The target is a DUF4304 domain-containing protein from Bacillales, and the binder is a 66-residue minibinder with three helices.

Target sequence: MAERNFKGLIVRHRKSAVFFERETDLSVNGCVSYFSKDKTLYIERGELSNKYTFSVDEFREFVAYMEQIANEAWNNFKPKEADSLGADYADYYDREFDSEGSLWLGKYYISLDGPSQPKTDNPIVRLYKFNKRKFESFIYDLQKTLGGNTR

Starting binder: SRKEQFRRYIAVIEAEVRRAGFDGPPSPGEMAALADRTNAEFARAGLPALSSKKLVALIRRSMLLQ

Co-folded model of the target and the binder:
Amino acid sequence: MAERNFKGLIVRHRKSAVFFERETDLSVNGCVSYFSKDKTLYIERGELSNKYTFSVDEFREFVAYMEQIANEAWNNFKPKEADSLGADYADYYDREFDSEGSLWLGKYYISLDGPSQPKTDNPIVRLYKFNKRKFESFIYDLQKTLGGNTR
Amino acid sequence: SRKEQFRRYIAVIEAEVRRAGFDGPPSPGEMAALADRTNAEFARAGLPALSSKKLVALIRRSMLLQ
């Protein structure tokens, strides 16, 4: 499984999957905060609100890497506009954690709410697990945001 | 069909975003009100309601790609 880090957003991929992950901000004291403070419910629930803002050049690099790993993860990958909720990256349900997350794209930024997930001693937590169709619609919108000149 | 249902969701969302006529980014309260109105319009159109998290994400994408 290969990975790359963009400002703390960890992008992992393998055949048939792309993951957005992060280190939890509470990893140093997370377990103590979990058990002693209900207000750390985001880690206990796994909901992590994150915004990753790019310069134009950083955003171009990010989009180029997304395109590269899409072709490594899937055969016949072609970005396309979502035509159903199931193909729309904005609508994310994580079956492993049985919880919702979300992802939306702004002008040179992305914002994620990770799914609620169990406490773990692993400092890496999931923000998103893409299938092919959701990654296709995500890259489609990334390309449109960048100005539509990447075909 | 799923594709027809999706088109109907998107059409309602786009209409409600146009009706709202925001000059800039909506406040959290304005976004919540828009989402509530949009779910009410889904009901009038015979569409199942969407969760707040999901609907806000779709509204934001609609605003971005306009």

The site on the target includes an acidic stretch, mostly loop, from E81 to Y92, a run of mostly strand residues from E100 to G106, and a helix bearing D141. All structures and binding outcomes here come from computation, and none has been measured. Each variant is built on the best design so far, called the reference, and compared with it.

Problem: The starting binder has no reliable placement on the target, so its residues have no contacts to assign. What does A57V, a small enlargement in helix 3, do?

Solution: Predicted affinity probably decreases, and A57 stays. Valine's branched side chain suits helices less well than alanine, which may matter, but this variant has no reliable placement either.

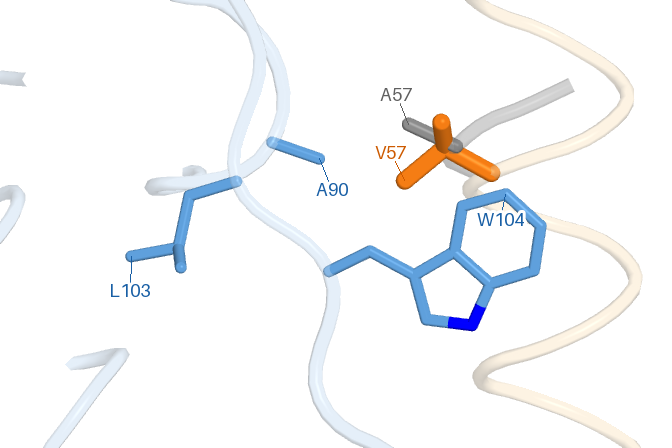
A57V is shown with the old side chain in gray, the new one in orange, and target A90, L103 and W104 in blue. The close-ups each come from a single predicted structure, whose polar contacts are dashed; only those that persist from model to model count as bonds in the text.

Problem: L50I moves the branch point of a hydrophobic side chain in a binder loop. Does the shape matter?

Solution: Predicted affinity is about the same, so the reference keeps L50. The binding position remains uncertain, and the two similar side chains may simply be interchangeable here.

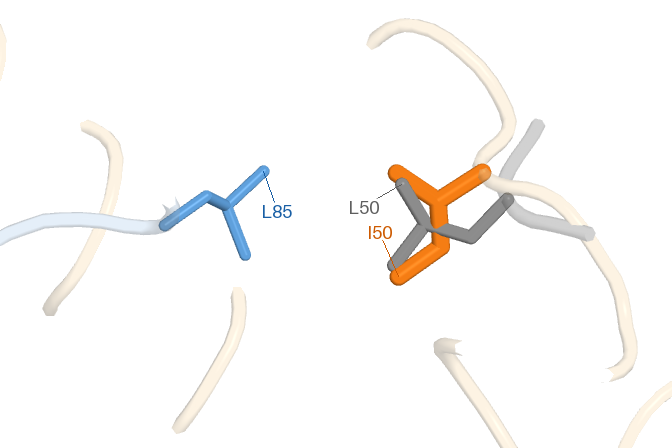
L50I is shown with target L85.

Problem: R2K and F6D in helix 1 come with R60N in helix 3, making the binder more negative. How does it fare?

Solution: It is predicted to bind worse and is dropped. A more negative binder could be a poor match for an acidic site, but there are no dependable contacts to single out one change.

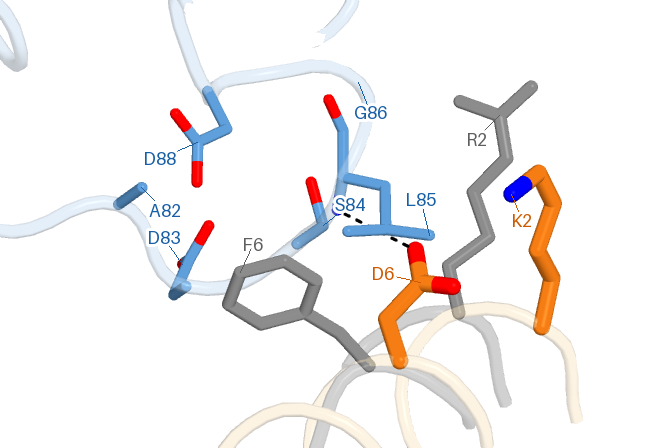
F6D and R2K are shown with target A82, D83, S84 and D88.

Problem: What happens when L58I, R60P and L64K are made together in helix 3?

Solution: The trio is predicted to weaken binding and is set aside. With no settled binding position, the cause is a guess: proline may disrupt the helix, though the other changes could contribute.

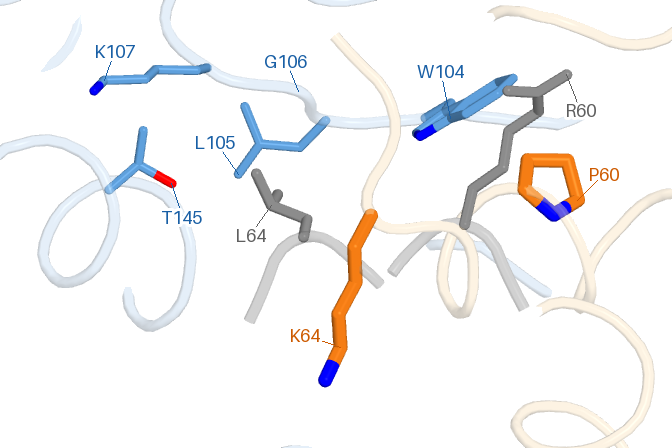
L64K and R60P are shown with target W104, L105 and G106.

Problem: R61Y trades a positive charge in helix 3 for an aromatic ring. What is the effect?

Solution: Predicted affinity decreases, and R61 stays. Neither design sits reliably on the target, so contacts cannot explain the difference.

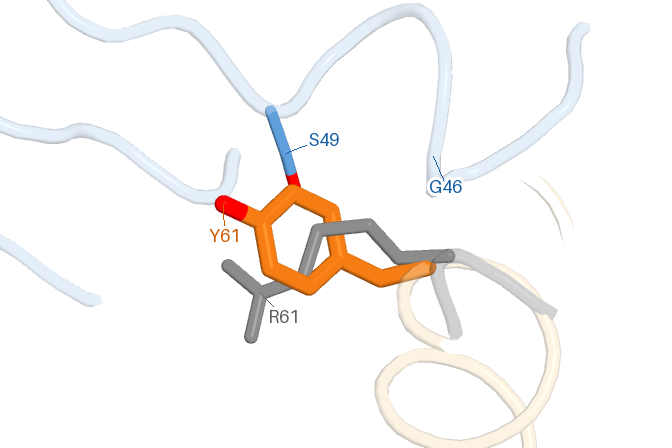
R61Y is shown with target G46 and S49.

Problem: F6K trades an aromatic ring in helix 1 for a positive charge. How does it compare with the reference?

Solution: This variant is predicted to bind worse and is not kept. Its placement is still uncertain, and positive charge alone seems insufficient at this position.

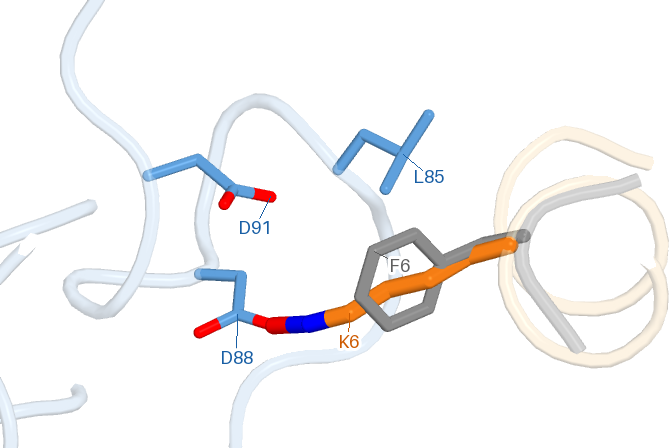
F6K is shown with target L85, D88 and D91.

Problem: F6R replaces the same phenylalanine with arginine. What follows?

Solution: Predicted affinity increases greatly, and this variant becomes the reference. The binder now has a well-defined position, in which its R6 forms a salt bridge with target D88, donates a hydrogen bond to the backbone of A82, and lies against A82, D83 and S84. Lysine carries the same charge, so the difference is probably geometry. Arginine reaches farther, and its flat guanidinium group donates hydrogen bonds in several directions, letting it hold a carboxylate and a backbone carbonyl at once.

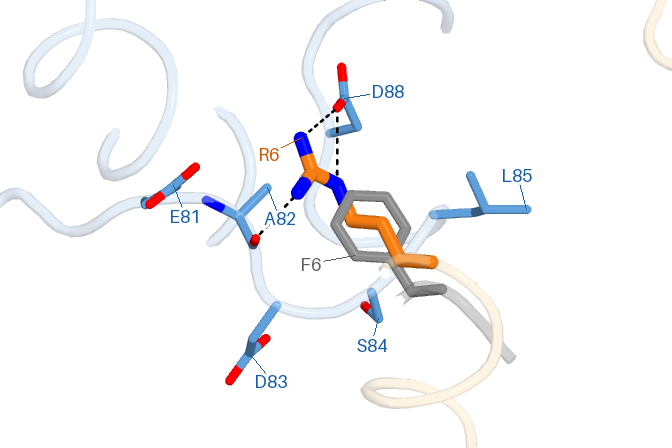
F6R is shown with target A82, D83, S84 and D88.

Problem: In helix 3 of the new reference, K54 forms a salt bridge with target D91, R60 rests on target W104, and L64 sits against target L105 and G106. What do K54G, R60K and L64V do together?

Solution: Predicted affinity decreases sharply, and the changes are discarded. The binder loses its defined position. Glycine removes the charged side chain and may loosen the helix, while lysine and valine offer less surface for packing; any of these could be responsible.

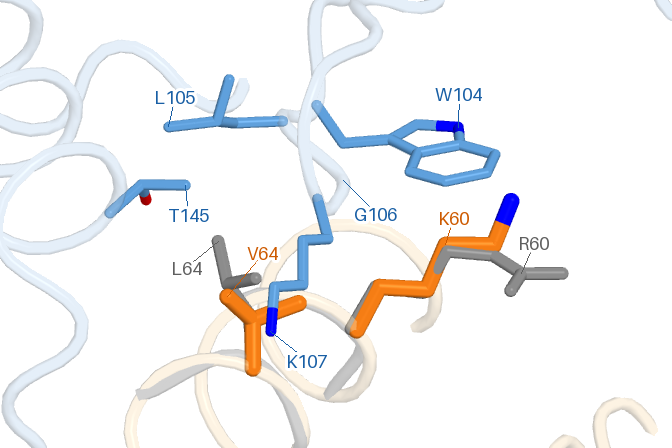
L64V and R60K are shown with target W104, L105 and G106.

Problem: Binder K53 grazes target S102 and D113, R61 forms salt bridges with target E81 and D141, and L64 meets target L105 and G106. How does a variant with K53L, R61H and L64M fare?

Solution: It is predicted to bind far worse, and the reference stands. No reliable placement remains. Histidine, shorter and mostly neutral, is unlikely to span two acidic partners as arginine does, but its effect cannot be separated from the other changes.

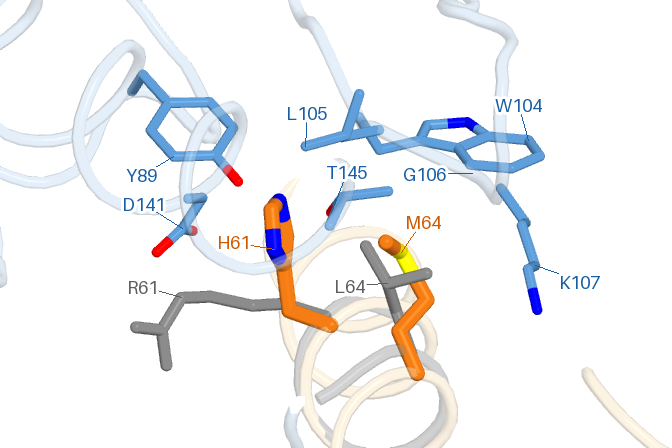
R61H and L64M are shown with target L105, G106 and D141.

Problem: F22Y adds a hydroxyl to a binder loop residue that makes no lasting contact with the target. What difference does it make?

Solution: Predicted affinity is essentially unchanged, and F22 stays. The tyrosine makes no lasting contact either, which probably explains the result. Elsewhere, binder R2 is no longer close to the like-charged target R133, with no evident benefit.

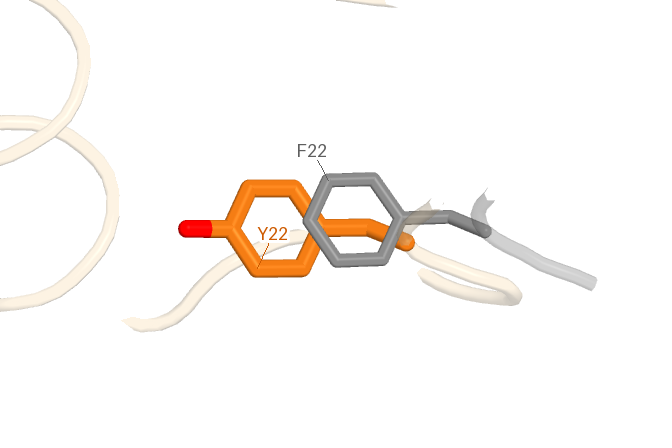
F22Y is shown on the binder alone.

Problem: Binder Q5 brushes target L85, R6 holds the target loop around A82 and D88, and L65 lightly meets target D141, K144, T145 and T150. What comes of Q5V, R6K and L65P?

Solution: Together they are predicted to weaken binding greatly, and none is kept. The placement becomes uncertain. Losing the arginine is a likely cause, given the earlier lysine variant, although proline may also disturb the end of helix 3.

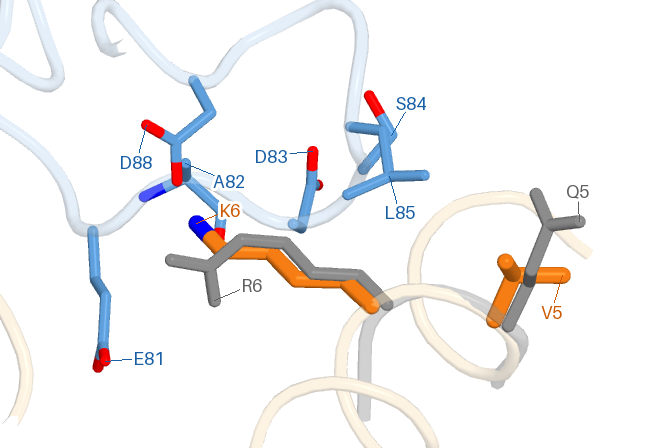
R6K and Q5V are shown with target A82, L85 and D88.

Problem: R6N puts a neutral hydrogen-bonding side chain in place of the arginine that links target A82 and D88. What is the result?

Solution: Predicted affinity decreases steeply, so R6 remains. This single change is enough to cost the binder its defined position. Asparagine cannot form the salt bridge and is probably too short to reach the same partners.

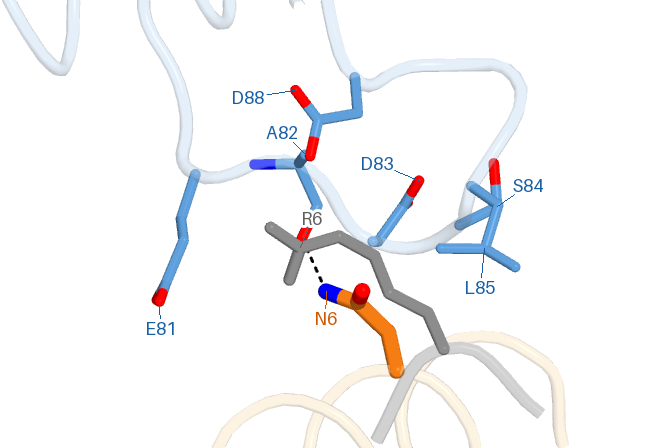
R6N is shown with target A82, D83, S84 and D88.

Problem: Binder R2 lies near the like-charged target R133, R6 pairs with target D88, and R60 leans on target W104. What if all three are replaced, by R2L, R6M and R60Y?

Solution: The variant is predicted to bind much worse and is dropped. It has no settled position. Methionine is long but lacks arginine's charge and hydrogen-bond donors, a loss that plausibly outweighs any relief of repulsion at position 2. R60Y may contribute too.

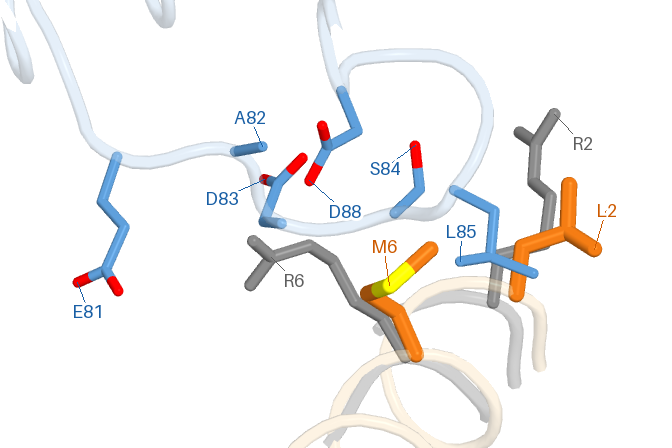
R6M and R2L are shown with target A82, D83, S84 and D88.

Problem: Binder P28 in helix 2 has no regular target contact, K54 forms its salt bridge with target D91, and the terminal Q66 skims target T150 and R151. What do P28E, K54T and Q66M do?

Solution: Predicted affinity increases, and all three changes enter the reference. T54 sits against target D91 and hydrogen-bonds to it, while E28 and M66 make no persistent target contact. A short hydroxyl side chain may engage D91 with less loss of flexibility than lysine. The other changes could act through the binder's fold or charge, however, so none earns the credit alone.

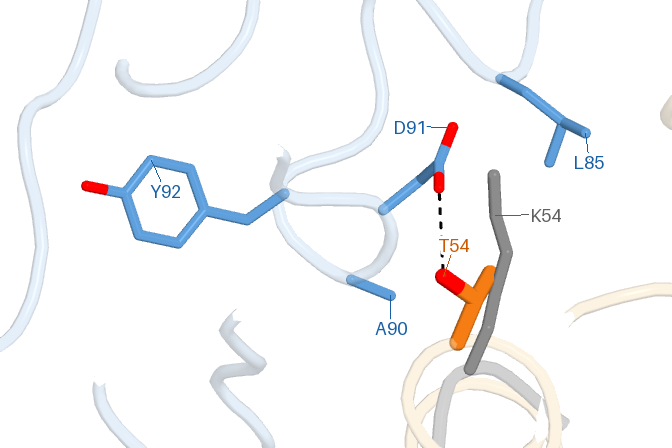
K54T is shown with target L85, A90, D91 and Y92.

Problem: In this reference, binder R2 grazes target D83 and S84. Binder K53 hydrogen-bonds to the backbone of target E100 and lies against E100, G101 and D113, while binder A57 nestles against target A90 and W104. What follows from R2Y, K53D and A57W?

Solution: A large decrease in affinity is predicted, and the reference holds. The variant cannot be placed reliably. Aspartate may be repelled by target E100 and D113, and tryptophan may not fit where alanine sits, but neither effect is isolated.

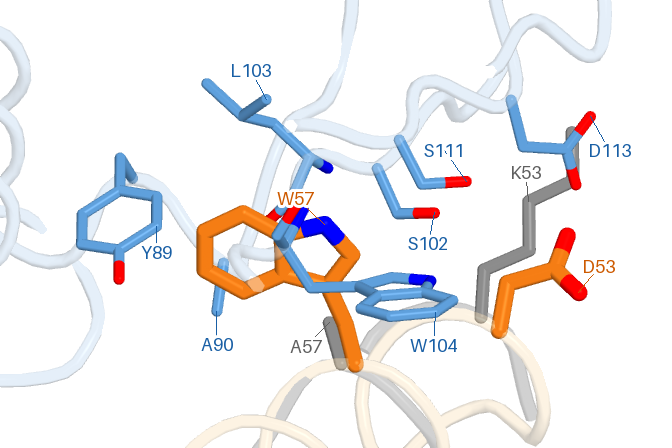
A57W and K53D are shown with target A90, W104 and D113.

Problem: A57M alone offers target A90 and W104 a longer, flexible hydrophobic side chain in place of alanine's methyl group. How does it fare?

Solution: It is predicted to bind far worse, so A57 stays. The defined position is lost. Methionine suits helices well, so crowding is the likelier cause, a reading that also fits the valine and tryptophan variants.

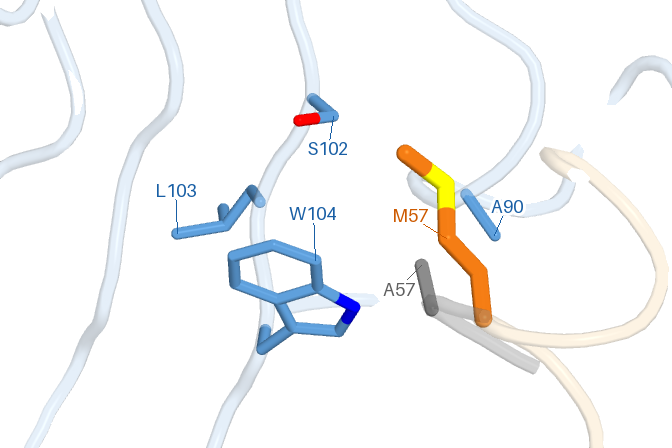
A57M is shown with target A90, S102, L103 and W104.

The best design carries F6R, P28E, K54T and Q66M. It is predicted to bind far better than the start, with a confidently modelled interface.

Final binder: SRKEQRRRYIAVIEAEVRRAGFDGPPSEGEMAALADRTNAEFARAGLPALSSKTLVALIRRSMLLM

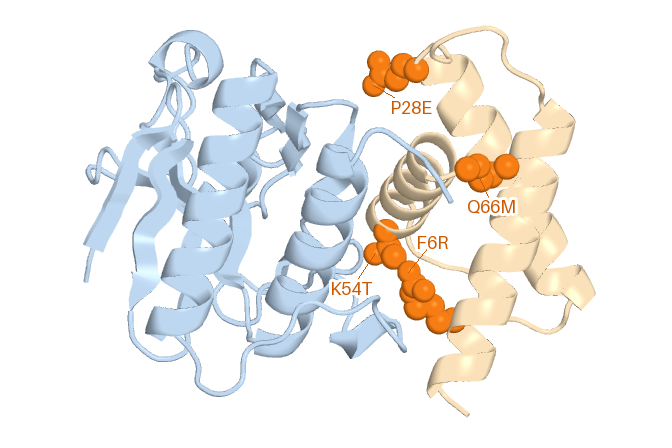
The final complex is shown with the target in pale blue, the binder in pale orange, and side chains that differ from the start as orange spheres.

Above all, the predictions favor arginine at binder position 6, where it joins target D88 to the backbone of A82. In the same helix, K3 and Y9 rest on target D83 and L85.

Helix 3 carries most of the remaining interface. The predictions favor a very small side chain at 57, against target A90 and W104, and a polar partner for target D91 at 54, threonine in the best design. They also support keeping positive side chains at 53, near target E100 and D113, and at 61, between target E81 and D141. Packing comes from L58, R60 and L64, against target A90, W104 and L105 respectively, though evidence for these three rests on modelled contacts and combined changes. The changes to avoid are replacing R6, even with lysine, enlarging A57, and probably putting glycine or proline into helix 3.